Researcher: A phenylalanine on one of the target's helices marks this site, with a histidine a turn away. The target is translation initiation factor IF-3 from a Planctomycetota bacterium, possibly just one domain.

Target sequence: MRVNERIRARTVRVINDKGVQLGVMSSRDALKAAREAGLDLVEVAPDTNPPVCKFLDYGKYKYRQRKRNYSAKSHHRMHFKEVRMKAGIDEHDLLIKIKKMRELIEKGDKVLVTLRFIGRQMAHKEFGEERMNRILRELEDIIRVDRPPKFQGRRLTMTIVPK

Starting minibinder, 64 residues: SKEEAEKALKKLEKIIKIYLENPDKPVSKKDDKEMMSFFKLVIKYLPPETVREVGNALGKVLFP

Here is the predicted structure of the unmutated complex.
């Protein structure tokens, strides 16, 4: 969602904080008017022509969006997602998997991380444990370990959750 | 010790190079065991960035 100086359209349709349409004007003039009202100019309908912008307190708007999401999340059963990979996953694909894990954690999901071992690869358990430690280091800023890495058959699994 | 781990790293890299240069050559049980033994020392005593680099190379050999 584009706000203030980030709005790229040169011409916008403006709605004030009371829902009154102020009409079509330059984005520069719209921003000036929003600032004079002590508010932000927010592009609420970017796909219209001209785009529709509204005066609102963007910090308060984001807080209400977070509160709505937090309320739904606090009454909502935590989603349980699985991210699978081979024990021998290469660096590029590992980074893709870690990015996926980060996205799921940021949504509030519980993530089961699974390393699959094939055939004689079970002789290489320490390699798999080091992979898990690498993942934990990459995500340590946003996760807590719910269940530490444990072998179950030919799989090494752990469970991570949002801090 | 760190000195033992540094020696193990050099030995591990040498074996890895042989198999990376000969991708059709199956990893012998002896070399497999030695690489894992050296890797365990590397994990224990050397910095995470070194572990990552050699671990990536080792993974290409053990999990083709």
């Amino acid at each position: 969602m584009r706000v203030n100086e980030r709005i790229r359209a040169r011409t916008v349709r403006v709605i004030n904080d009371k829902g009154v349409q102020l009409g079509v004007m330059s984005s520069r003039d719209a921003l000036k008017a929003a600032r004079e009202a002590g508010l932000d100019l927010v592009e609420v309908a970017p796909d219209t022509n001209p785009p529709v912008c509204k005066f609102l307190d963007y910090g308060k708007y984001k807080y209400r969006q977070r509160k709505r999401n937090y309320s739904a999340k606090s009454h909502h059963r935590m989603h349980f997602k699985e991210v699978r990979m081979k024990a021998g996953i290469d660096e590029h694909d590992l980074l893709i998997k870690i990015k996926k894990m980060r996205e799921l954690i940021e949504k509030g999901d519980k993530v089961l991380v699974t390393l699959r071992f094939i055939g004689r690869q079970m002789a290489h358990k320490e390699f798999g444990e080091e992979r898990m430690n690498r993942i934990l280091r990459e995500l340590e800023d946003i996760i807590r370990v719910d269940r530490p890495p444990k072998f179950q058959g030919r799989r090494l699994t752990m469970t991570i959750v949002p801090k | 010790s760190k000195e033992e781990a540094e020696k193990a790293l050099k030995k591990l890299e040498k074996i890895i190079k042989i198999y990376l240069e000969n991708p059709d050559k199956p990893v012998s049980k002896k070399d497999d065991k030695e690489m894992m033994s050296f890797f365990k020392l590397v994990i224990k005593y050397l910095p995470p960035e070194t572990v990552r680099e050699v671990g990536n190379a080792l993974g290409k050999v053990l999990f083709p």

Modeller: Those are the target's Phe127 and His124, which the binder meets with its second and third helices and its tail. All structures and binding effects here are model predictions, and experiments might show something different.

Researcher: What happens with two mutations in the binder, isoleucine 43 to phenylalanine and glycine 59 to arginine?

Modeller: The pair comes out behind the starting design in the prediction. Ile43 originally rests against the target's Glu130, while Gly59 only grazes its Phe127. Both replacements add bulk, but the variant has no reliable pose, so neither can be singled out. The start remains the running best.

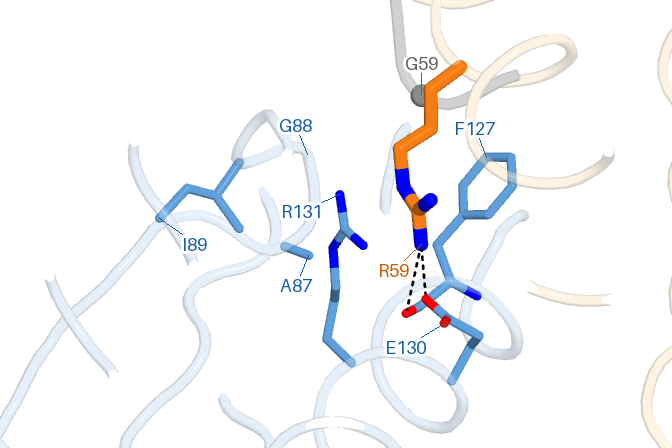
Glycine 59 to arginine near the target's Gly88, Phe127 and Arg131, with the old residue gray, the new one orange and target residues blue. In every panel, a dashed line is a polar contact in that particular model; the description keeps to bonds found in a majority of the models.

Researcher: And aspartate 32 to tyrosine?

Modeller: That comes out ahead in the prediction and becomes the running best. Asp32 hydrogen-bonds to the target's His124 and lies against it. Tyr32 keeps the packing and hydrogen-bonds to the backbone of His124, Glu126 and Phe127, probably because its ring carries the hydroxyl farther. The binder's Met36 also shifts from His124 onto Glu126 and Phe127.

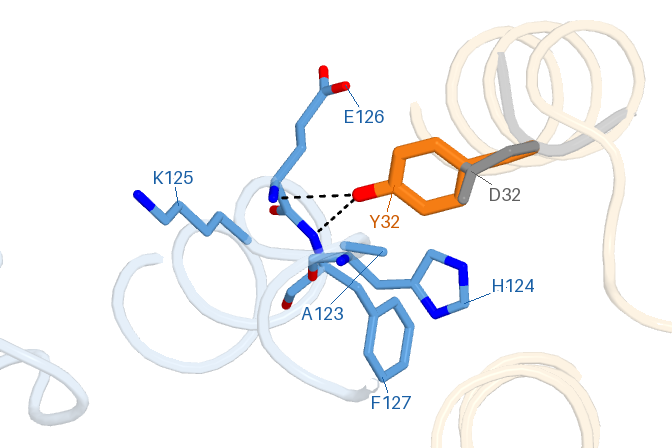
Aspartate 32 to tyrosine beside the target's His124, Glu126 and Phe127, with the old binder laid onto the new pose.

Researcher: What does proline 48 to glutamate do on that background?

Modeller: It comes out level in the prediction, so Pro48 stays. The proline, on the binder's third helix, touches the target's Gln21. Glutamate forms a salt bridge with the target's Arg13 but sits near its Glu138, which now pairs with the binder's Arg52. Attraction and repulsion may roughly cancel.

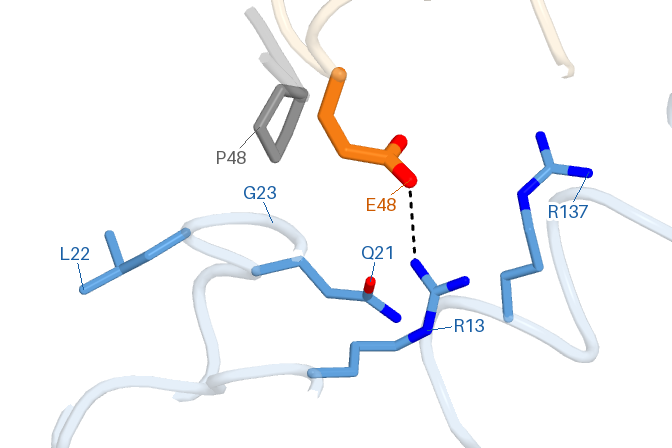
Proline 48 to glutamate near the target's Arg13 and Gln21.

Researcher: How about phenylalanine 39 to tyrosine?

Modeller: The prediction has it even with the running best, and it is not kept. Either ring, projecting from the second helix, lies against the target's Phe127 and Glu130. The added hydroxyl finds no hydrogen-bond partner on the target.

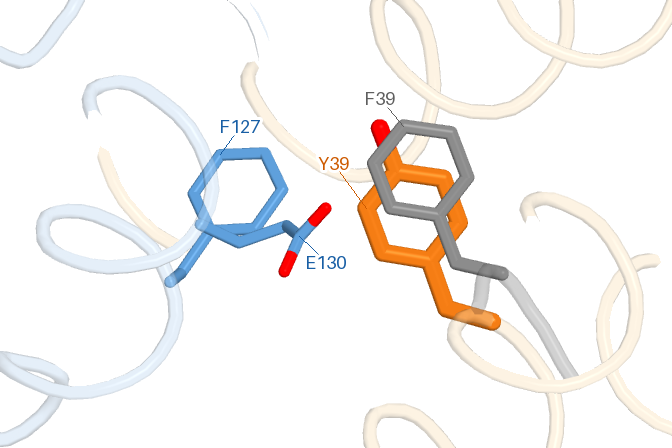
Phenylalanine 39 to tyrosine beside the target's Phe127 and Glu130.

Researcher: Suppose one step combines phenylalanine 39 to tyrosine and proline 48 to glutamate.

Modeller: Together they come out ahead in the prediction, and both enter the running best. Tyr39 retains the packing on the target's Phe127 and Glu130. Glu48 gives up proline's contact with Gln21 and lies near Glu138, which again forms a salt bridge with the binder's Arg52. Neither mutation helps alone, and these contacts do not explain why the combination does.

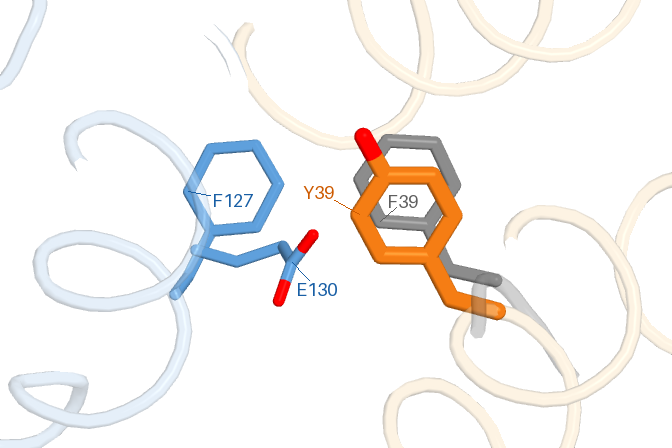
Phenylalanine 39 to tyrosine, shown with the target's Phe127 and Glu130.

Researcher: What about glycine 59 to arginine by itself?

Modeller: It comes out ahead in the prediction and is carried forward. Glycine hardly reaches the target, whereas Arg59 lies along its Gly88, Asp90 and Phe127 and hydrogen-bonds to the Gly88 backbone. That seems to outweigh the nearby positive charge of the target's Arg131 and the lost contacts between the binder's Asn56 and Glu91. This makes Phe43 a suspect in the first step, although the background has changed too.

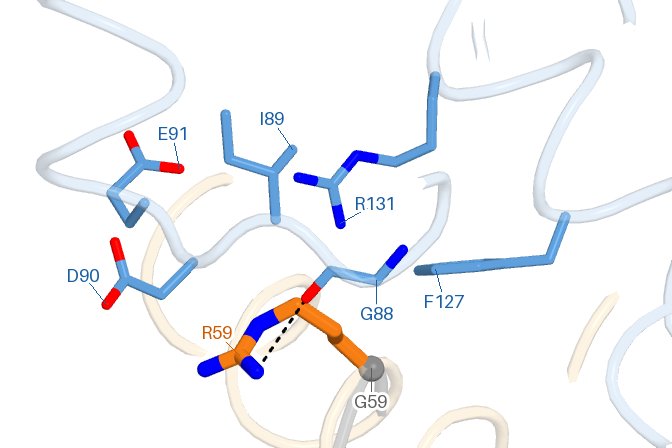
Glycine 59 to arginine near the target's Gly88, Asp90 and Phe127, with the old binder laid onto the new pose.

Researcher: Where does tyrosine 39 to lysine leave things?

Modeller: Far behind in the prediction, so Tyr39 stays. Its ring covers the target's Phe127 and Glu130, and with lysine no dependable pose emerges. A positive charge might seem to suit Glu130, but phenylalanine and tyrosine both serving here suggests that the flat aromatic surface matters more.

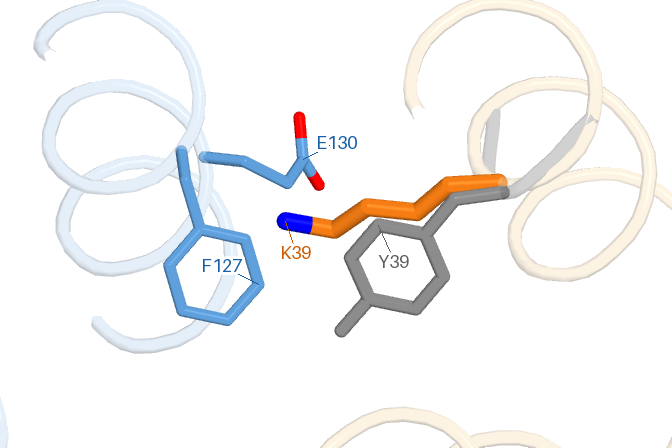
Tyrosine 39 to lysine by the target's Phe127 and Glu130, with the variant laid onto the earlier design's pose.

Researcher: Take glutamate 48 to aspartate together with arginine 52 to serine.

Modeller: This step comes out well behind in the prediction and is dropped. In the running best, Glu48 touches the target's Gln21, and Arg52 packs against its Glu91 and forms a salt bridge with it. Asp48 has no lasting contact, while Ser52 offers Glu91 only a hydrogen bond. Shorter reach and lost charge pairing are plausible causes, but the two mutations cannot be separated.

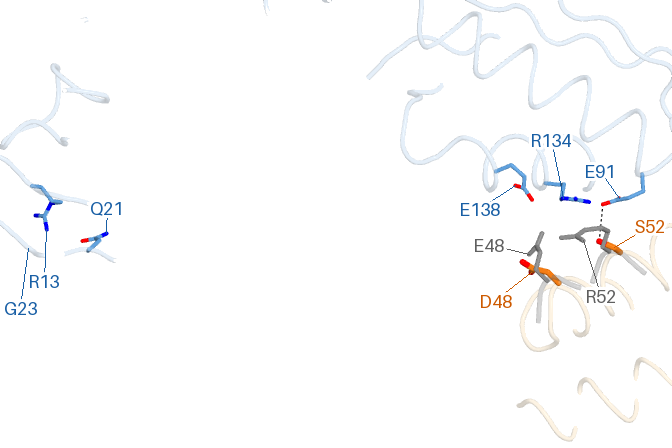
Arginine 52 to serine and glutamate 48 to aspartate, with the target's Gln21, Glu91, Arg134 and Glu138.

Researcher: How does leucine 62 to methionine fare?

Modeller: It comes out far behind in the prediction, and Leu62 is retained. Both residues sit against the target's His124 and Phe127, with a backbone hydrogen bond to His124. Farther off, the binder's Ile43 loses touch with Glu130. The contacts hardly explain so large a drop, though branched leucine may fit more snugly than flexible methionine.

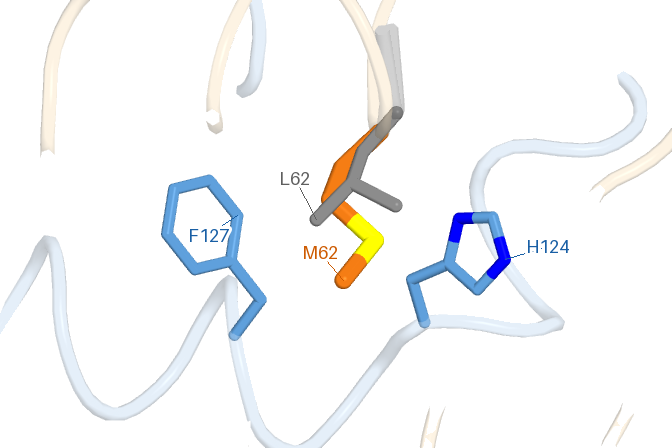
Leucine 62 to methionine against the target's His124 and Phe127.

Researcher: And isoleucine 43 to valine?

Modeller: The two designs come out about level in the prediction, leaving Ile43 in place. The smaller valine gives up the target's Glu130 and just brushes its Arg137. That packing on Glu130 therefore looks dispensable, and its loss is unlikely to account for the methionine result.

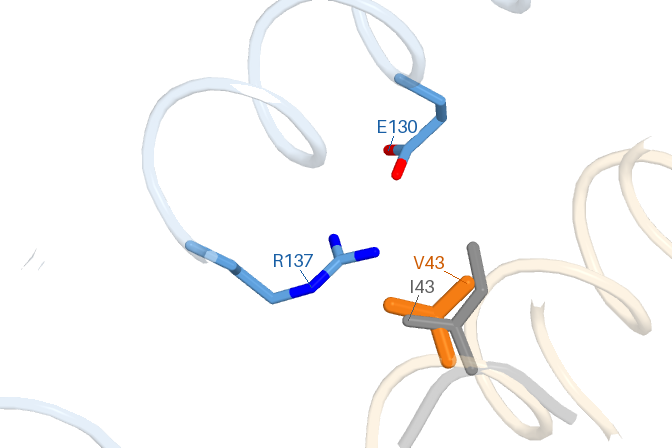
Isoleucine 43 to valine near the target's Glu130 and Arg137.

Researcher: What follows from glutamate 48 to lysine?

Modeller: The variant comes out a long way behind in the prediction, so Glu48 remains. Lysine trades the contact with the target's Gln21 for packing on Glu138, removing an apparent repulsion. Elsewhere, the binder's backbone gains hydrogen bonds to Arg137, but its Lys40 no longer packs against Glu126 and its Arg59 loses the bond to Gly88. A locally attractive charge swap may be disturbing the wider fit.

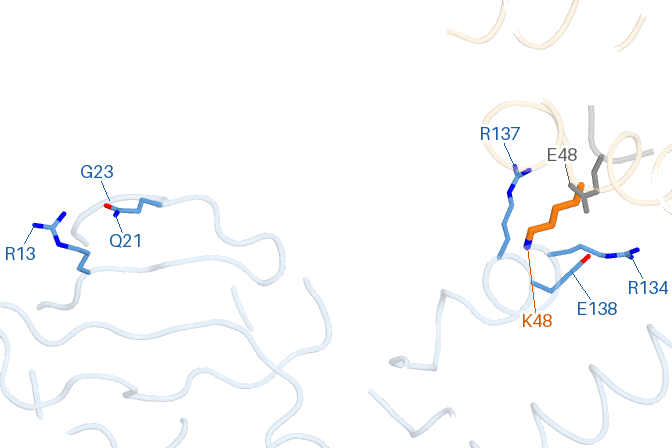
Glutamate 48 to lysine among the target's Arg13, Gln21, Arg137 and Glu138.

Researcher: In the binder's tail, what about phenylalanine 63 to leucine?

Modeller: Leucine comes out far behind in the prediction and is not adopted. Phe63 nestles among the target's Ala87, Gly88, Phe117, Gln121, His124 and Phe127, while the leucine variant cannot be placed with confidence. Hydrophobic character alone seems insufficient, and the pocket probably needs the ring's size and shape.

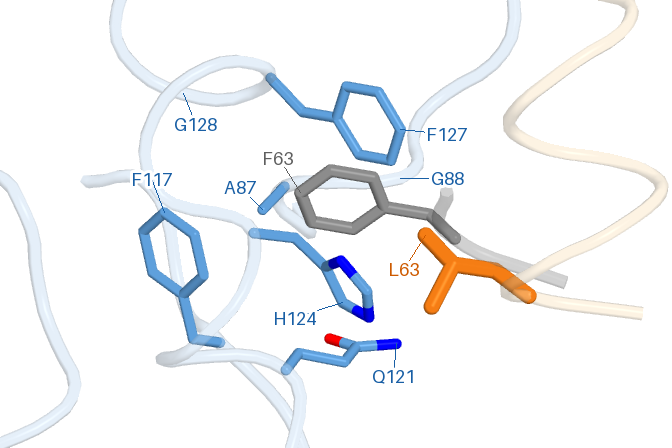
Phenylalanine 63 to leucine amid the target's Ala87, Phe117, His124 and Phe127.

Researcher: What is the effect of tyrosine 32 to arginine?

Modeller: In the prediction it comes out well behind, with no trustworthy pose, and Tyr32 stays. Tyrosine leans on the target's His124 while bonding to the backbone at the start of that helix. Arginine also has reach, but it is flexible and can only donate hydrogen bonds. Its positive charge may also be ill suited to a helix's amino end.

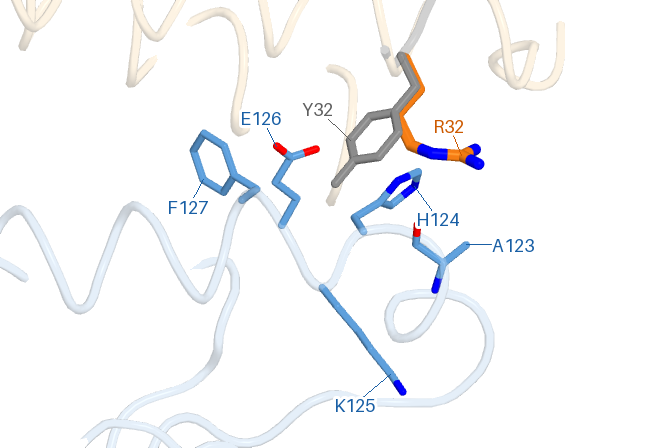
Tyrosine 32 to arginine beside the target's His124, Lys125, Glu126 and Phe127.

Researcher: And tyrosine 32 to asparagine with lysine 40 to asparagine?

Modeller: That pair comes out far behind in the prediction, and the running best is unchanged. It removes both Tyr32's hydroxyl and ring and Lys40's salt bridge with the target's Glu126. The pose is too uncertain to show what replaces them. Short, neutral asparagines could plausibly fall short at either position, so the cost cannot be assigned to one.

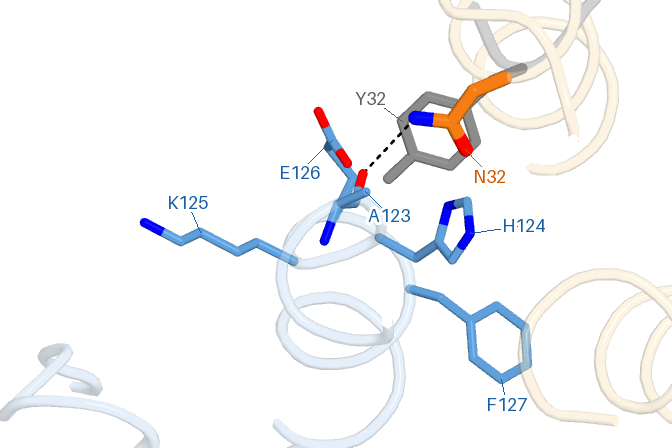
Tyrosine 32 to asparagine near the target's His124, Glu126 and Phe127.

Researcher: How does phenylalanine 63 to asparagine compare?

Modeller: It too comes out far behind in the prediction, so Phe63 is kept. A small polar amide replaces the ring lodged by the target's Phe117, His124 and Phe127, and no convincing pose remains. Together with the leucine result, this points to the aromatic ring as an anchor.

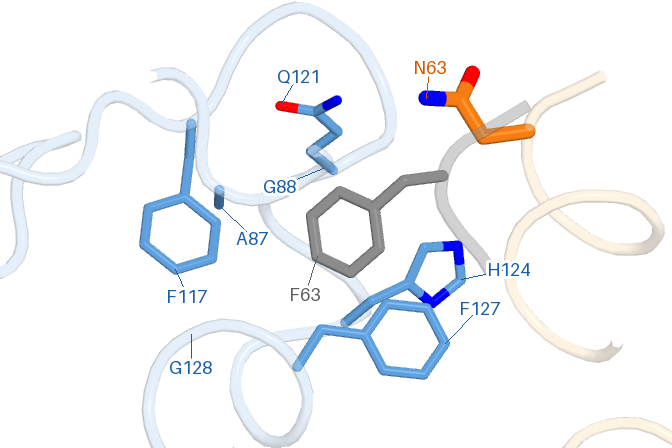
Phenylalanine 63 to asparagine among the target's Gly88, Phe117, His124 and Phe127.

Researcher: What about lysine 11 to glutamate, on the first helix?

Modeller: It comes out neither ahead nor behind in the prediction and is not carried forward. Neither residue makes a persistent contact with the target, which presumably explains why reversing the charge matters so little.

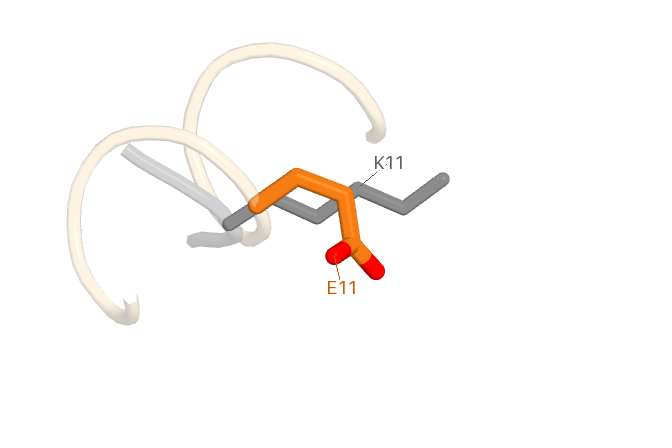
Lysine 11 to glutamate, with no target residue close enough to be drawn.

Researcher: Consider leucine 58 to methionine plus arginine 59 to lysine.

Modeller: The prediction puts this step far behind, and neither mutation is kept. Met58 touches the target's Phe127 just as leucine does. Lys59 still lies along Gly88 and Asp90 but lacks arginine's hydrogen bond to Gly88 and its packing on Phe127. The binder's Asn56 regains contact with Glu91. The visible losses are at position 59, though the pair alone cannot settle the cause.

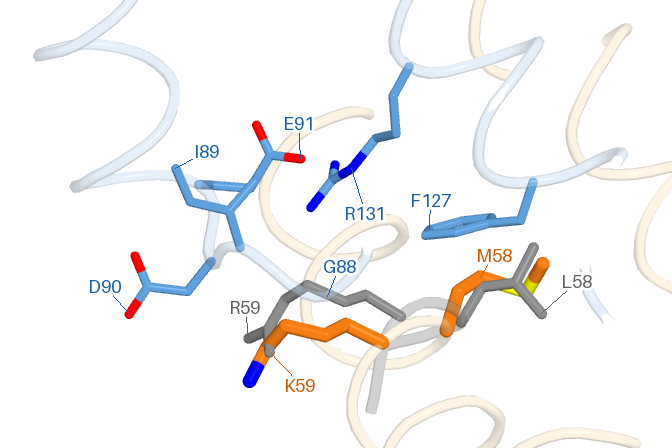
Arginine 59 to lysine and leucine 58 to methionine, with the target's Gly88, Asp90 and Phe127.

Researcher: And arginine 59 to lysine alone?

Modeller: It comes out far behind in the prediction as well, without a settled pose, so Arg59 stays. Lysine is thus enough to cause a large loss, and the effect of Met58 remains open. Since the charge is preserved, arginine's advantage likely lies in its flat guanidinium group, which can pack and hydrogen-bond at once.

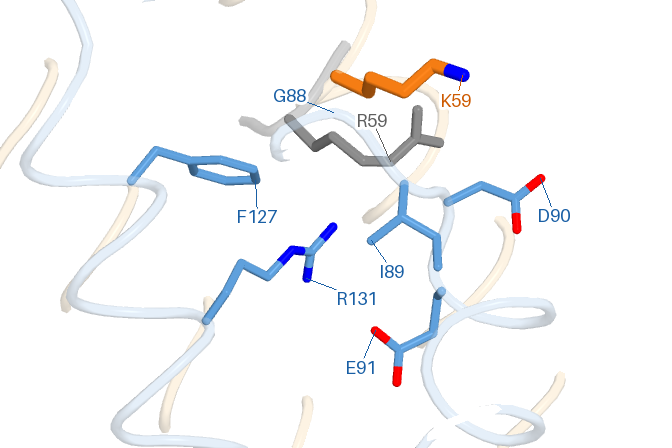
Arginine 59 to lysine near the target's Gly88, Asp90, Phe127 and Arg131.

Researcher: What comes of isoleucine 43 to glutamine with arginine 52 to histidine?

Modeller: They come out well behind in the prediction and are set aside. Gln43 hydrogen-bonds to the target's Glu130, where isoleucine simply packs. His52 touches and hydrogen-bonds to its Arg134, but arginine's salt bridge with Glu91 is gone. The serine variant lacks that bridge too, which suggests it matters, although neither step changes Arg52 alone.

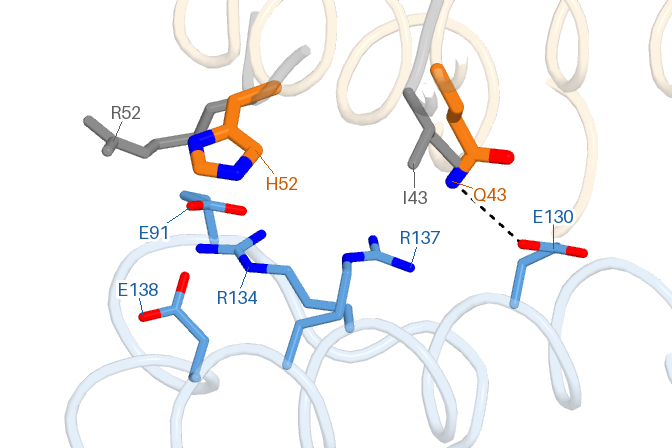
Arginine 52 to histidine and isoleucine 43 to glutamine, with the target's Glu91, Glu130 and Arg134.

Researcher: Which design is best overall?

Modeller: The one carrying aspartate 32 to tyrosine, phenylalanine 39 to tyrosine, proline 48 to glutamate and glycine 59 to arginine. It comes out far ahead of the start in the prediction, with a confidently modelled interface.

Final sequence: SKEEAEKALKKLEKIIKIYLENPDKPVSKKDYKEMMSFYKLVIKYLPEETVREVGNALRKVLFP

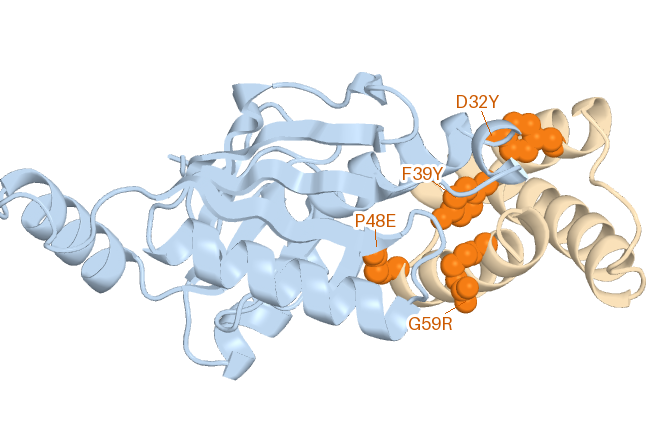
The whole final complex, with the target pale blue, the binder pale orange and the side chains that differ from the start as orange spheres.

Researcher: So what does this target want from a binder?

Modeller: The predictions favor close packing around the target's His124 and Phe127. On the binder, that means phenylalanine at 63 to fill the pocket, an aromatic ring at 39 and leucine at 62, with Met36 and Leu58 alongside. They also favor tyrosine at 32 and arginine at 59, both of which combine packing with hydrogen bonds to the target's backbone.

Around that core, the binder's Lys40 and Arg52 pair with the target's Glu126 and Glu91 and look worth keeping, though the evidence comes only from paired mutations. Glu48 helps only in company with Tyr39. Position 43 tolerates valine, and position 11 accepts either charge.

The predictions argue against giving up the rings at 32, 39 and 63, and against placing lysine at 39 or 48 just because a target glutamate is near. Even mild-looking swaps, lysine at 59 or methionine at 62, carry a large predicted cost.